Shaping a minibinder against a NIPSNAP domain protein

The target is a NIPSNAP domain-containing protein from Alphaproteobacteria, possibly just one domain of the full protein. Its site is a helical surface of mixed nonpolar and charged residues, together with nearby strands and the C-terminal tail.

Target sequence: MSWNVVSTIVARPNPGGAITSMGRMARAAAIMREHGVSANIGRVFYGRDFGSLVMYAGSENYEKHLTNMGAAMADPAFMALQAEISSMPASEFTDGMRVWRNIGKVDPEKYGYTSHRFYMVPAKNVQKALDMLPSVQAMAEPYNLGVNMSVSAFGTPMLMTVNYQASSLADAGKAIDGMSASPEWQQSVTDAGALGTLVGSSLVVPAM

The binder has 79 residues and meets this site with two helices.

Starting design: LEELKEEAEDLGRKLVKVARKMAYALYKMKEAKEEGDKKGYEKYKKRYEKLNKRFQKLLKKLDKVVEKLFKEEAKEDAS

Modelled complex:
Amino acid sequence: MSWNVVSTIVARPNPGGAITSMGRMARAAAIMREHGVSANIGRVFYGRDFGSLVMYAGSENYEKHLTNMGAAMADPAFMALQAEISSMPASEFTDGMRVWRNIGKVDPEKYGYTSHRFYMVPAKNVQKALDMLPSVQAMAEPYNLGVNMSVSAFGTPMLMTVNYQASSLADAGKAIDGMSASPEWQQSVTDAGALGTLVGSSLVVPAM
Amino acid sequence: LEELKEEAEDLGRKLVKVARKMAYALYKMKEAKEEGDKKGYEKYKKRYEKLNKRFQKLLKKLDKVVEKLFKEEAKEDAS
């Protein structure tokens, strides 16, 4: 299943609510999967939204995504889940359902440990930023990182992410140690800074 | 750790199936009430209550599996 269009939902558990919140995300993922939407759950270990749970829901294209997500949200099981959440909250939904277009293929099953670097990119620079993807991929390849980019479709206008994906926390650490000290990284950061403003970063580990 | 993830996913699927049956029972209760069918209403109310007991048992199992997942993940991160 291609992950060309992805929804994200971020929930920060209330004190003592993390177990309940994770279970609810597992139930939501089961519903989405039955309606033809891929679903993965991650936990933010560092950076922006630390301690939160993230649902990633992916589809091949916008038509399938919007159709299938709509069907999933109309499922009686999903409506019951929403009623349960409303009556017995276990988390705060700090970032509503966003929809992103992903450019560049990375297998999320193989590379589940994701560093997100969030940029605000003026519309005139979006294509130039996307054109950097092959060079960023080449820079990251020796460190066994997959790279793609995400462009906001529904959510914050001009928001983009560069997603560096590793197979483990140890591999992510080795890559940061090596890549961040390289001239290629310094040039990449400089080039990206000419196109947009870095506004956040996070490291997400796979949960389900 | 992977076995715990699979167990949690399986429990999630089971909970979804029970939730759909509960929703159907609620629908039939509303239909019976609108038609004045008191016997039908009580039949589906009892079915809903049995399904809810199963739902609550599955929720507790899922909570325990998620708790184990968090503990195993913490051990791996600490090492």

At the start, binder helix 1 rests against target Arg27, Ile31 and Ala77 and forms salt bridges with target Arg33, Glu34 and Asp75. Helix 2 covers target Ile19, Met22 and Gly23 and extends to target Arg43 and Phe45. All structures and effects on binding here are computed, not measured, and reflect how a structure prediction model judges the interface. Every change is in the binder, and each mutant is made from, and compared with, the best design so far.

The mutant with R13Y and V16L is predicted to bind far worse. Binder Arg13 only grazes target Ala30, while binder Val16 sits against target Arg27 and Ile31. The mutant cannot be placed reliably, so there are no new contacts to interpret. Crowding is plausible, but neither change can be singled out.

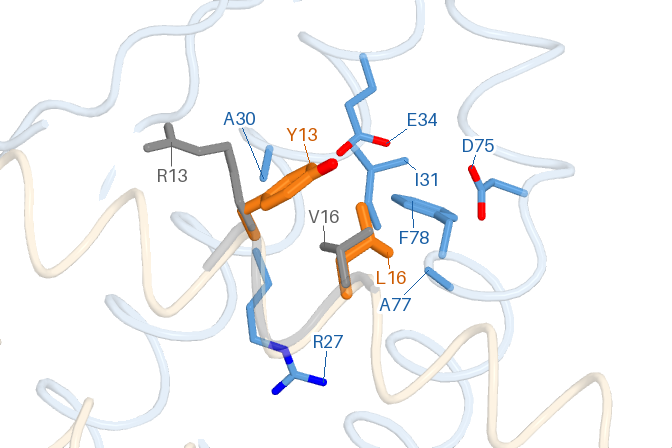
R13Y and V16L, laid onto the earlier pose near target Arg27, Ala30 and Ile31, with old side chains gray, new ones orange and target residues blue. Here and below, any dashes link polar atoms that lie close in one sampled model; the description keeps to bonds found in a majority of the models.

With V66W, the modelled interface deteriorates severely. Binder Val66, in helix 2, nestles against target Ile19 and Met22, and with tryptophan the model finds no convincing arrangement. The large ring probably needs more room than these closely packed helices allow.

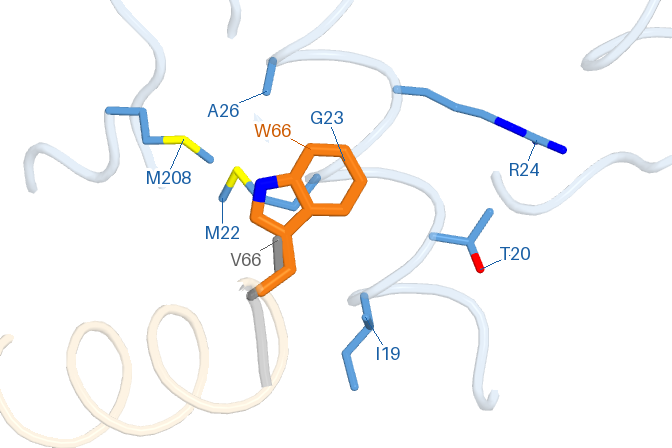
V66W laid onto the earlier pose, beside target Ile19, Met22 and Gly23.

Together, E73R and E76H are expected to help, and both are carried forward. Near the end of helix 2, binder Glu73 pairs with target Arg43; arginine instead lies against target Pro206 and hydrogen bonds to its backbone. Binder His76 brushes target Tyr113, where glutamate has no lasting contact. Binder Asp77 gains a hydrogen bond to target Tyr113 and contact with target Leu169, while binder Lys5 leaves target Ala207. This end of the helix seems better seated, though the credit belongs to the pair.

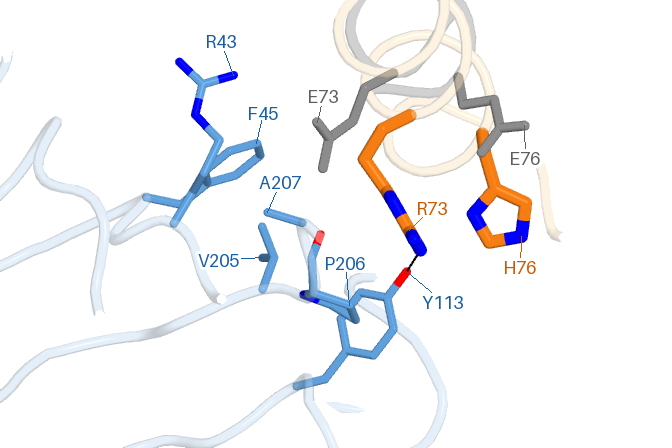
E73R and E76H with target Arg43, Tyr113 and Pro206.

The combination of E9L and F55Q ranks worse. Binder Glu9, in helix 1, forms a salt bridge with target Arg33; leucine touches target Arg33 and Met208 but offers no charge. Binder Phe55 skims target Arg27 and Glu84, whereas glutamine keeps no contact, and binder Val16 loses target Arg27. The missing salt bridge is a likely cost, though it is not tested alone.

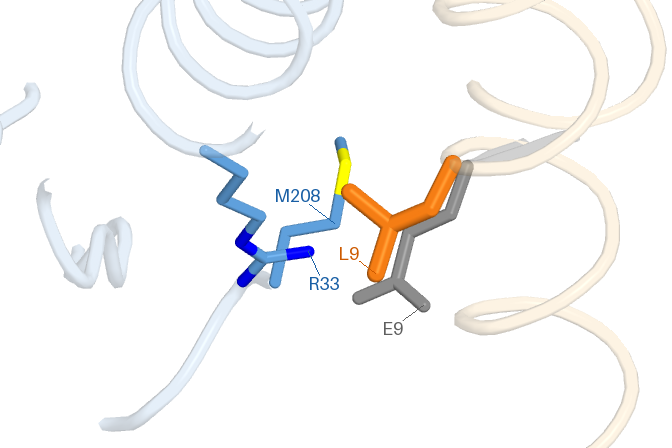
E9L beside target Arg33 and Met208.

D77G makes the design less likely to bind, by the model. Binder Asp77 hydrogen bonds to target Tyr113 and leans on target Leu169, while glycine scarcely reaches the leucine. Binder Leu69 and Arg73 also lose their packing against target Met208 and Pro206, respectively. Glycine probably both removes an anchor and loosens the helix end.

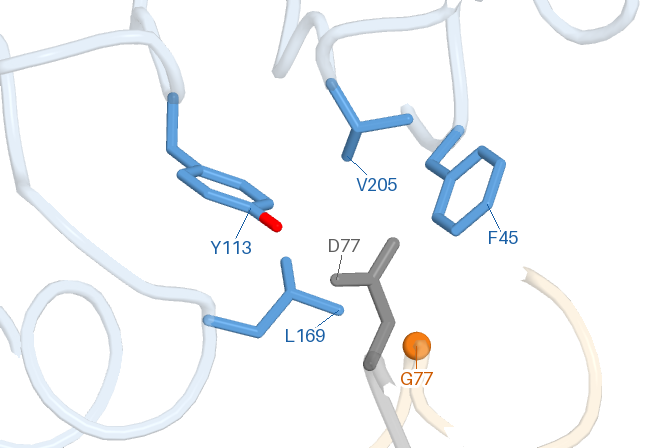
D77G near target Tyr113 and Leu169.

L15D is expected to hurt. In helix 1, both binder Leu15 and its replacement lie against target Arg27, so the contacts alone do not explain the result. No salt bridge appears despite the opposite charges. Perhaps leucine suits the arginine's hydrocarbon stem, where aspartate would shed water for little return.

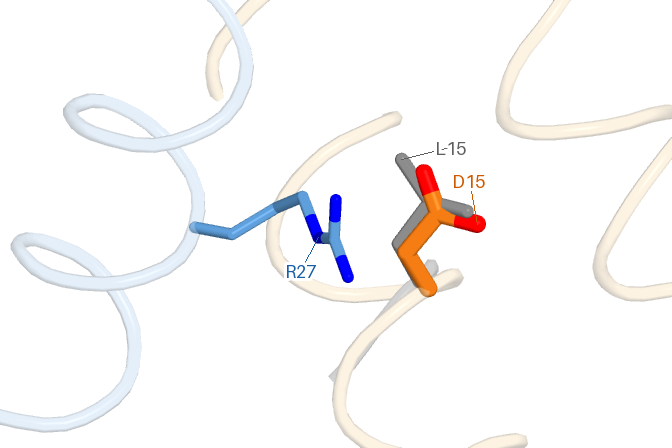
L15D next to target Arg27.

The R73I mutant ranks far worse. Binder residue 73 trades its hydrogen bond and packing at target Pro206 for contact with target Ala207, and the binder shifts on the target. Isoleucine branches close to the backbone, a shape that may fit poorly here.

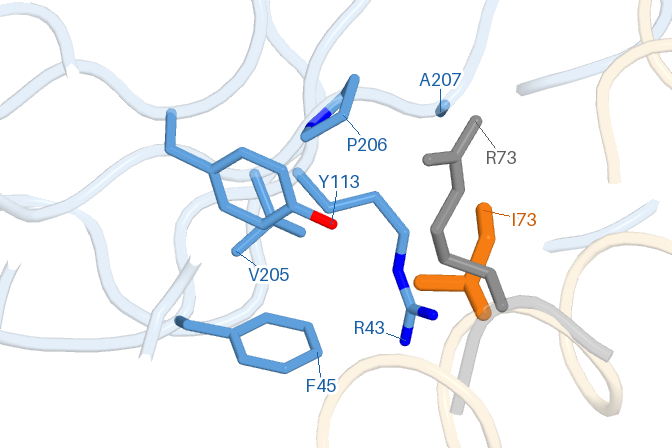
R73I with target Pro206 and Ala207.

With G12A, the modelled interface improves, and this becomes the best design so far. Binder Gly12, in helix 1, hardly reaches target Arg27 and Ala30, whereas alanine settles against target Ala26 and Arg27. Its methyl group probably fills a small gap, and alanine also favors a helix more than glycine does.

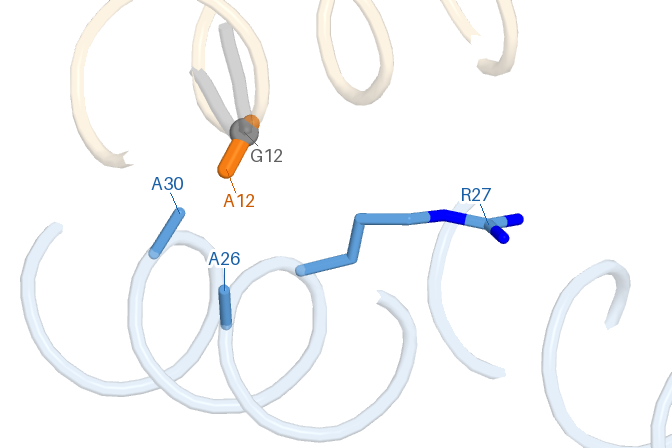
G12A facing target Ala26, Arg27 and Ala30.

R20E is predicted to bind much worse. Binder Arg20, in helix 1, forms salt bridges with target Glu34 and Asp75, and the glutamate mutant has no trustworthy placement. Reversing the charge presumably turns attraction to this acidic patch into repulsion.

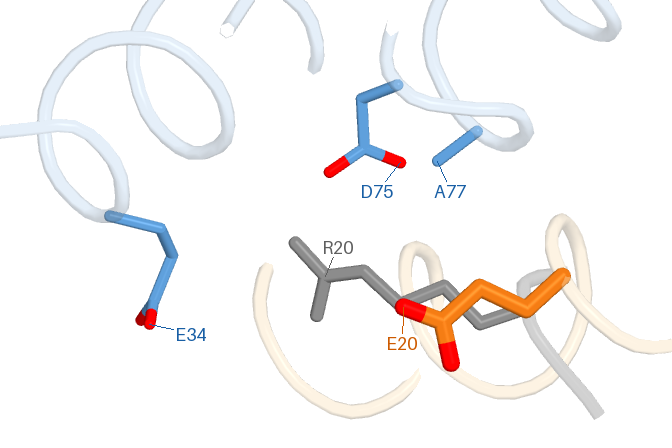
R20E near target Glu34, Asp75 and Ala77.

For V66S, the prediction is worse binding. Where binder Val66 fits against target Ile19 and Met22, serine only grazes them and target Gly23. Binder Ala8 loses target Met208, binder Phe70 loses target Ala18, and binder Arg73 gives up its backbone hydrogen bond while gaining target Ala207. Serine seems too small and polar for this greasy patch.

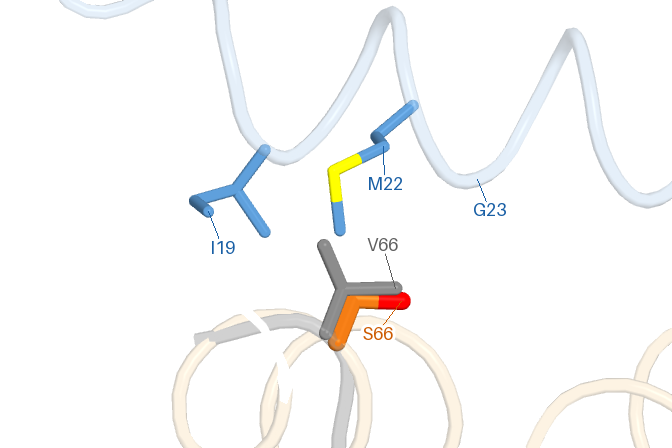
V66S with target Ile19, Met22 and Gly23.

R73L leaves the ranking about the same, so arginine stays. Like isoleucine, leucine exchanges target Pro206 for Ala207. Binder Asp77 gains target Phe45, and binder Lys5 loses target Met208. The arginine's hydrogen bond thus appears dispensable, and side-chain shape or helix preference may be what separates leucine from isoleucine.

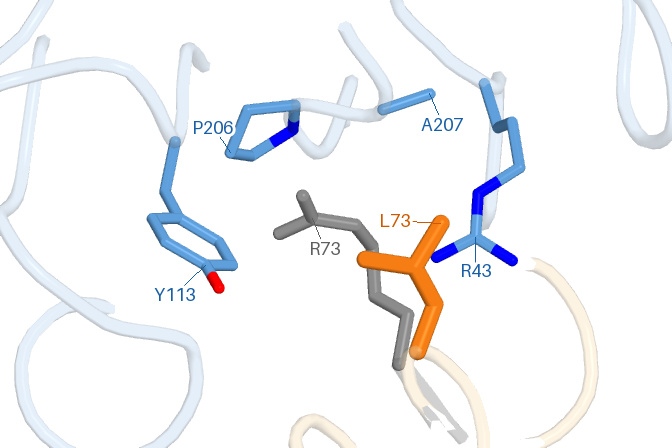
R73L beside target Pro206 and Ala207.

The D63K and F70Y mutant is predicted to bind about equally well and is not kept. Binder Asp63 rests on target Ile19, while lysine lightly touches target Ile19 and Thr20. At binder position 70, tyrosine retains target Ile19 and Met22 but swaps target Ala18 for Arg43. Binder Ala8 loses target Met208. Both helix 2 positions may be tolerant, unless opposing effects cancel.

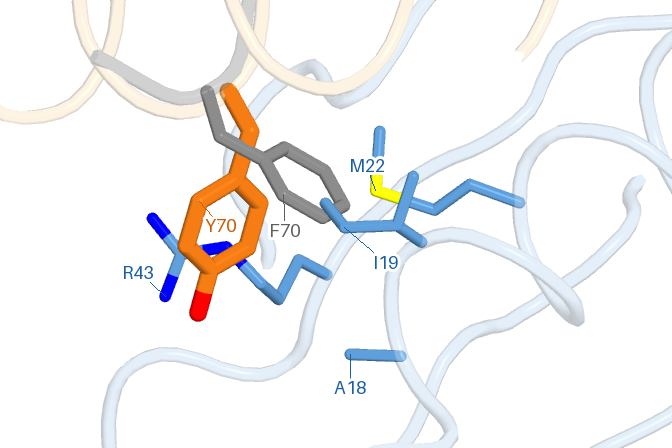
F70Y among target Ala18, Ile19, Met22 and Arg43.

V66Y is expected to hurt greatly. Tyrosine keeps the valine's partners, target Ile19 and Met22, and adds target Gly23, Ala26 and Met208. Binder Glu9 replaces Ala8 against target Met208, binder Leu62 leaves target Arg27, and binder Arg73 moves its hydrogen bond from target Pro206 to Tyr113. Touching more need not mean fitting better: the ring probably disturbs the surrounding packing.

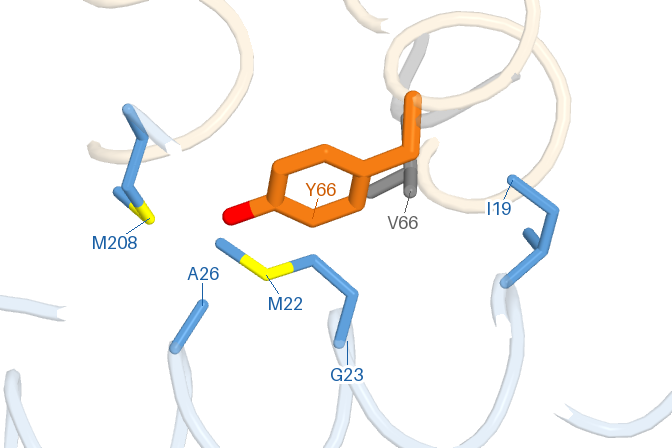
V66Y with target Ile19, Met22, Ala26 and Met208.

Pairing A8V with F70M makes the design more likely to bind, by the model, and both changes are retained. Binder Val8 meets target Met208, as alanine does. Binder Met70 keeps target Ile19 and Met22 but drops the phenylalanine's contact with target Ala18. Binder Glu9 gains target Met208, and binder Arg73 adds target Ala207 and a hydrogen bond to target Tyr113. Valine's extra bulk or methionine's flexibility may refine the fit, but their effects cannot be separated.

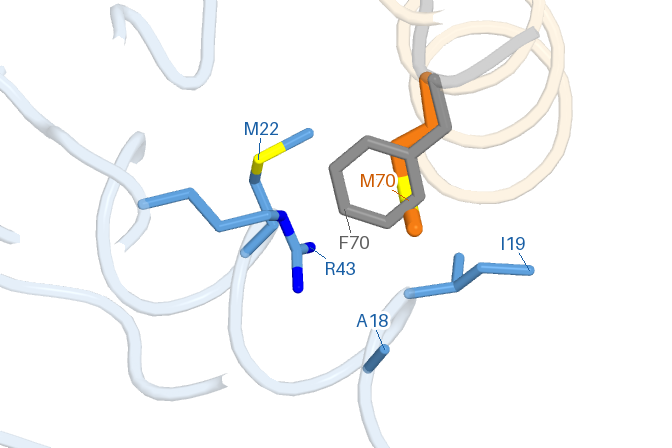
F70M near target Ala18, Ile19 and Met22.

With R20K and L69N, the modelled interface is about as good as before, and neither change is adopted. Binder Lys20 preserves the salt bridges to target Glu34 and Asp75 and also touches target Ala77. Binder Asn69 meets target Met208 as leucine does, while binder Arg73 loses its hydrogen bond to target Pro206. Positive charge seems to be what matters at binder position 20.

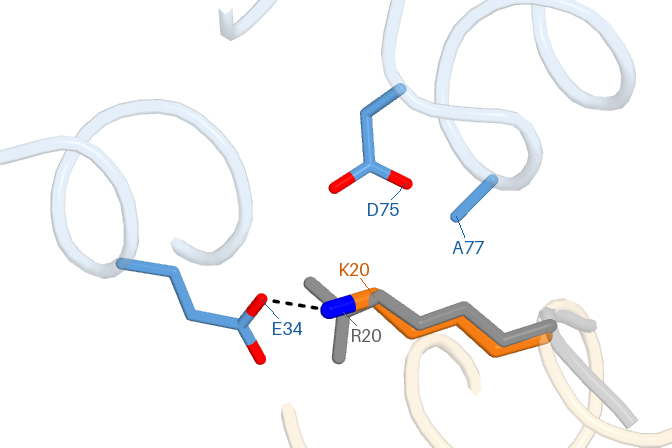
R20K facing target Glu34, Asp75 and Ala77.

The mutant carrying F55W and L62K ranks far worse. Binder Leu62 lies against target Gly23 and Arg27, and binder Phe55 is marginal. Neither replacement holds a contact, the binder moves, and its Arg73 loses target Ala207 and the hydrogen bond to target Pro206. Putting a charge in the leucine's packed position is a plausible cause, though tryptophan may contribute.

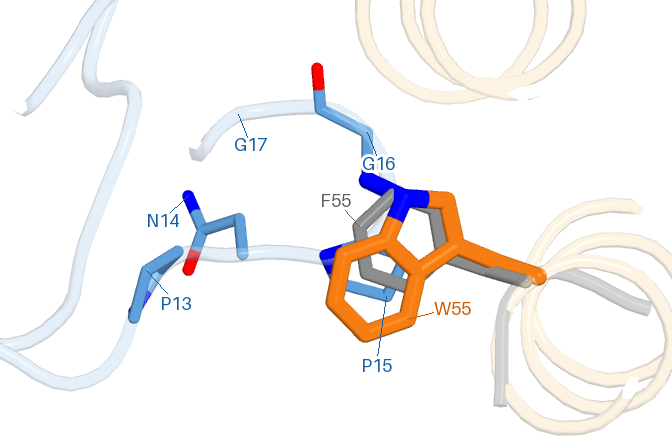
F55W, with the old binder laid onto the new pose, near target Pro13, Asn14 and Pro15.

F55R is expected to make little difference and is set aside. Where phenylalanine just reaches target Arg27 and Glu84, arginine forms a salt bridge with the glutamate but approaches the like charge of target Arg27. Attraction and repulsion may offset each other.

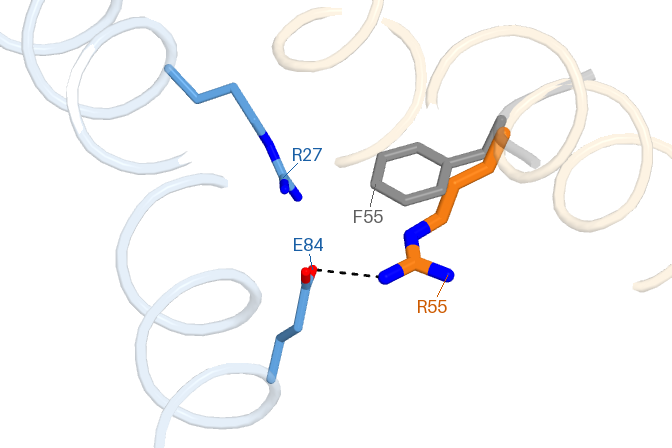
F55R with target Arg27 and Glu84.

V16H with D63W is predicted to bind far worse. Binder His16 keeps the valine's contact with target Ile31 and adds a hydrogen bond to target Glu34. Binder Trp63 reaches target Met22 as well as the aspartate's partner, target Ile19. Meanwhile binder Arg20 loses its salt bridge to target Glu34, binder Ala12 leaves target Ala26, and binder Glu9 leaves target Met208. Histidine may compete for the glutamate, or either larger side chain may upset the packing.

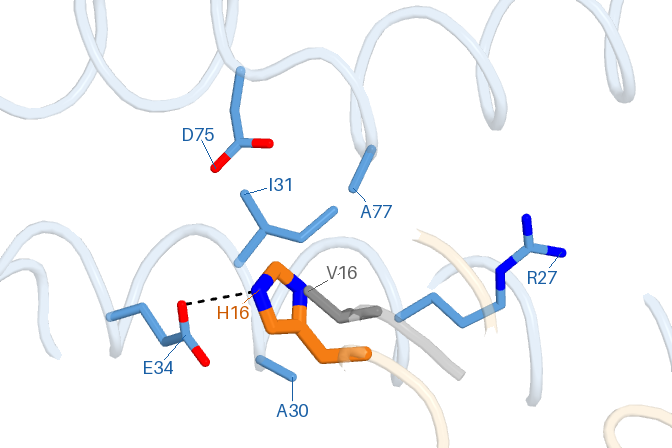
V16H beside target Ile31, Glu34 and Asp75.

The best design overall carries A8V, G12A, F70M, E73R and E76H. It ranks far better than the start, and its interface is predicted with confidence.

Final design: LEELKEEVEDLARKLVKVARKMAYALYKMKEAKEEGDKKGYEKYKKRYEKLNKRFQKLLKKLDKVVEKLMKERAKHDAS

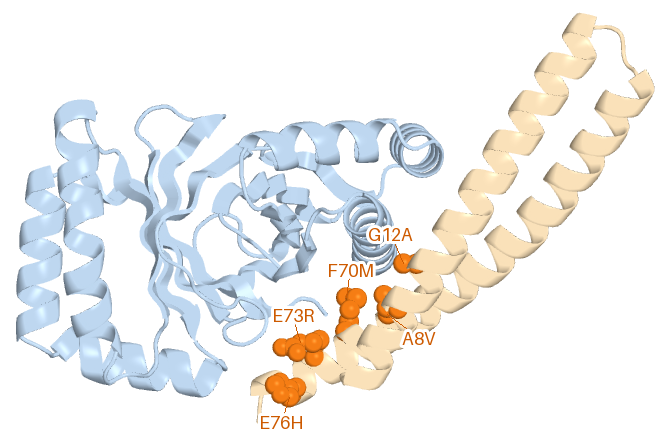
The whole final complex, with the target pale blue, the binder pale orange and side chains that differ from the start as orange spheres.

On binder helix 1, the predictions favor alanine at 12 against target Ala26 and Arg27, leucine at 15 along target Arg27, and a positive charge at 20 facing target Glu34 and Asp75. On helix 2, they favor a compact nonpolar valine at 66 against target Ile19 and Met22, arginine or leucine at 73 beside the target's tail, and aspartate at 77 for target Tyr113. Paired changes give less direct support to valine at binder positions 8 and 16, glutamate at 9, leucine at 62 and methionine at 70.

The predictions disfavor acidic residues at binder positions 15 and 20, large rings or serine at 66, isoleucine at 73, and glycine at 12 or 77. Overall, they favor side chains sized to let the helices lie close to the target while the salt bridges of helix 1 stay intact.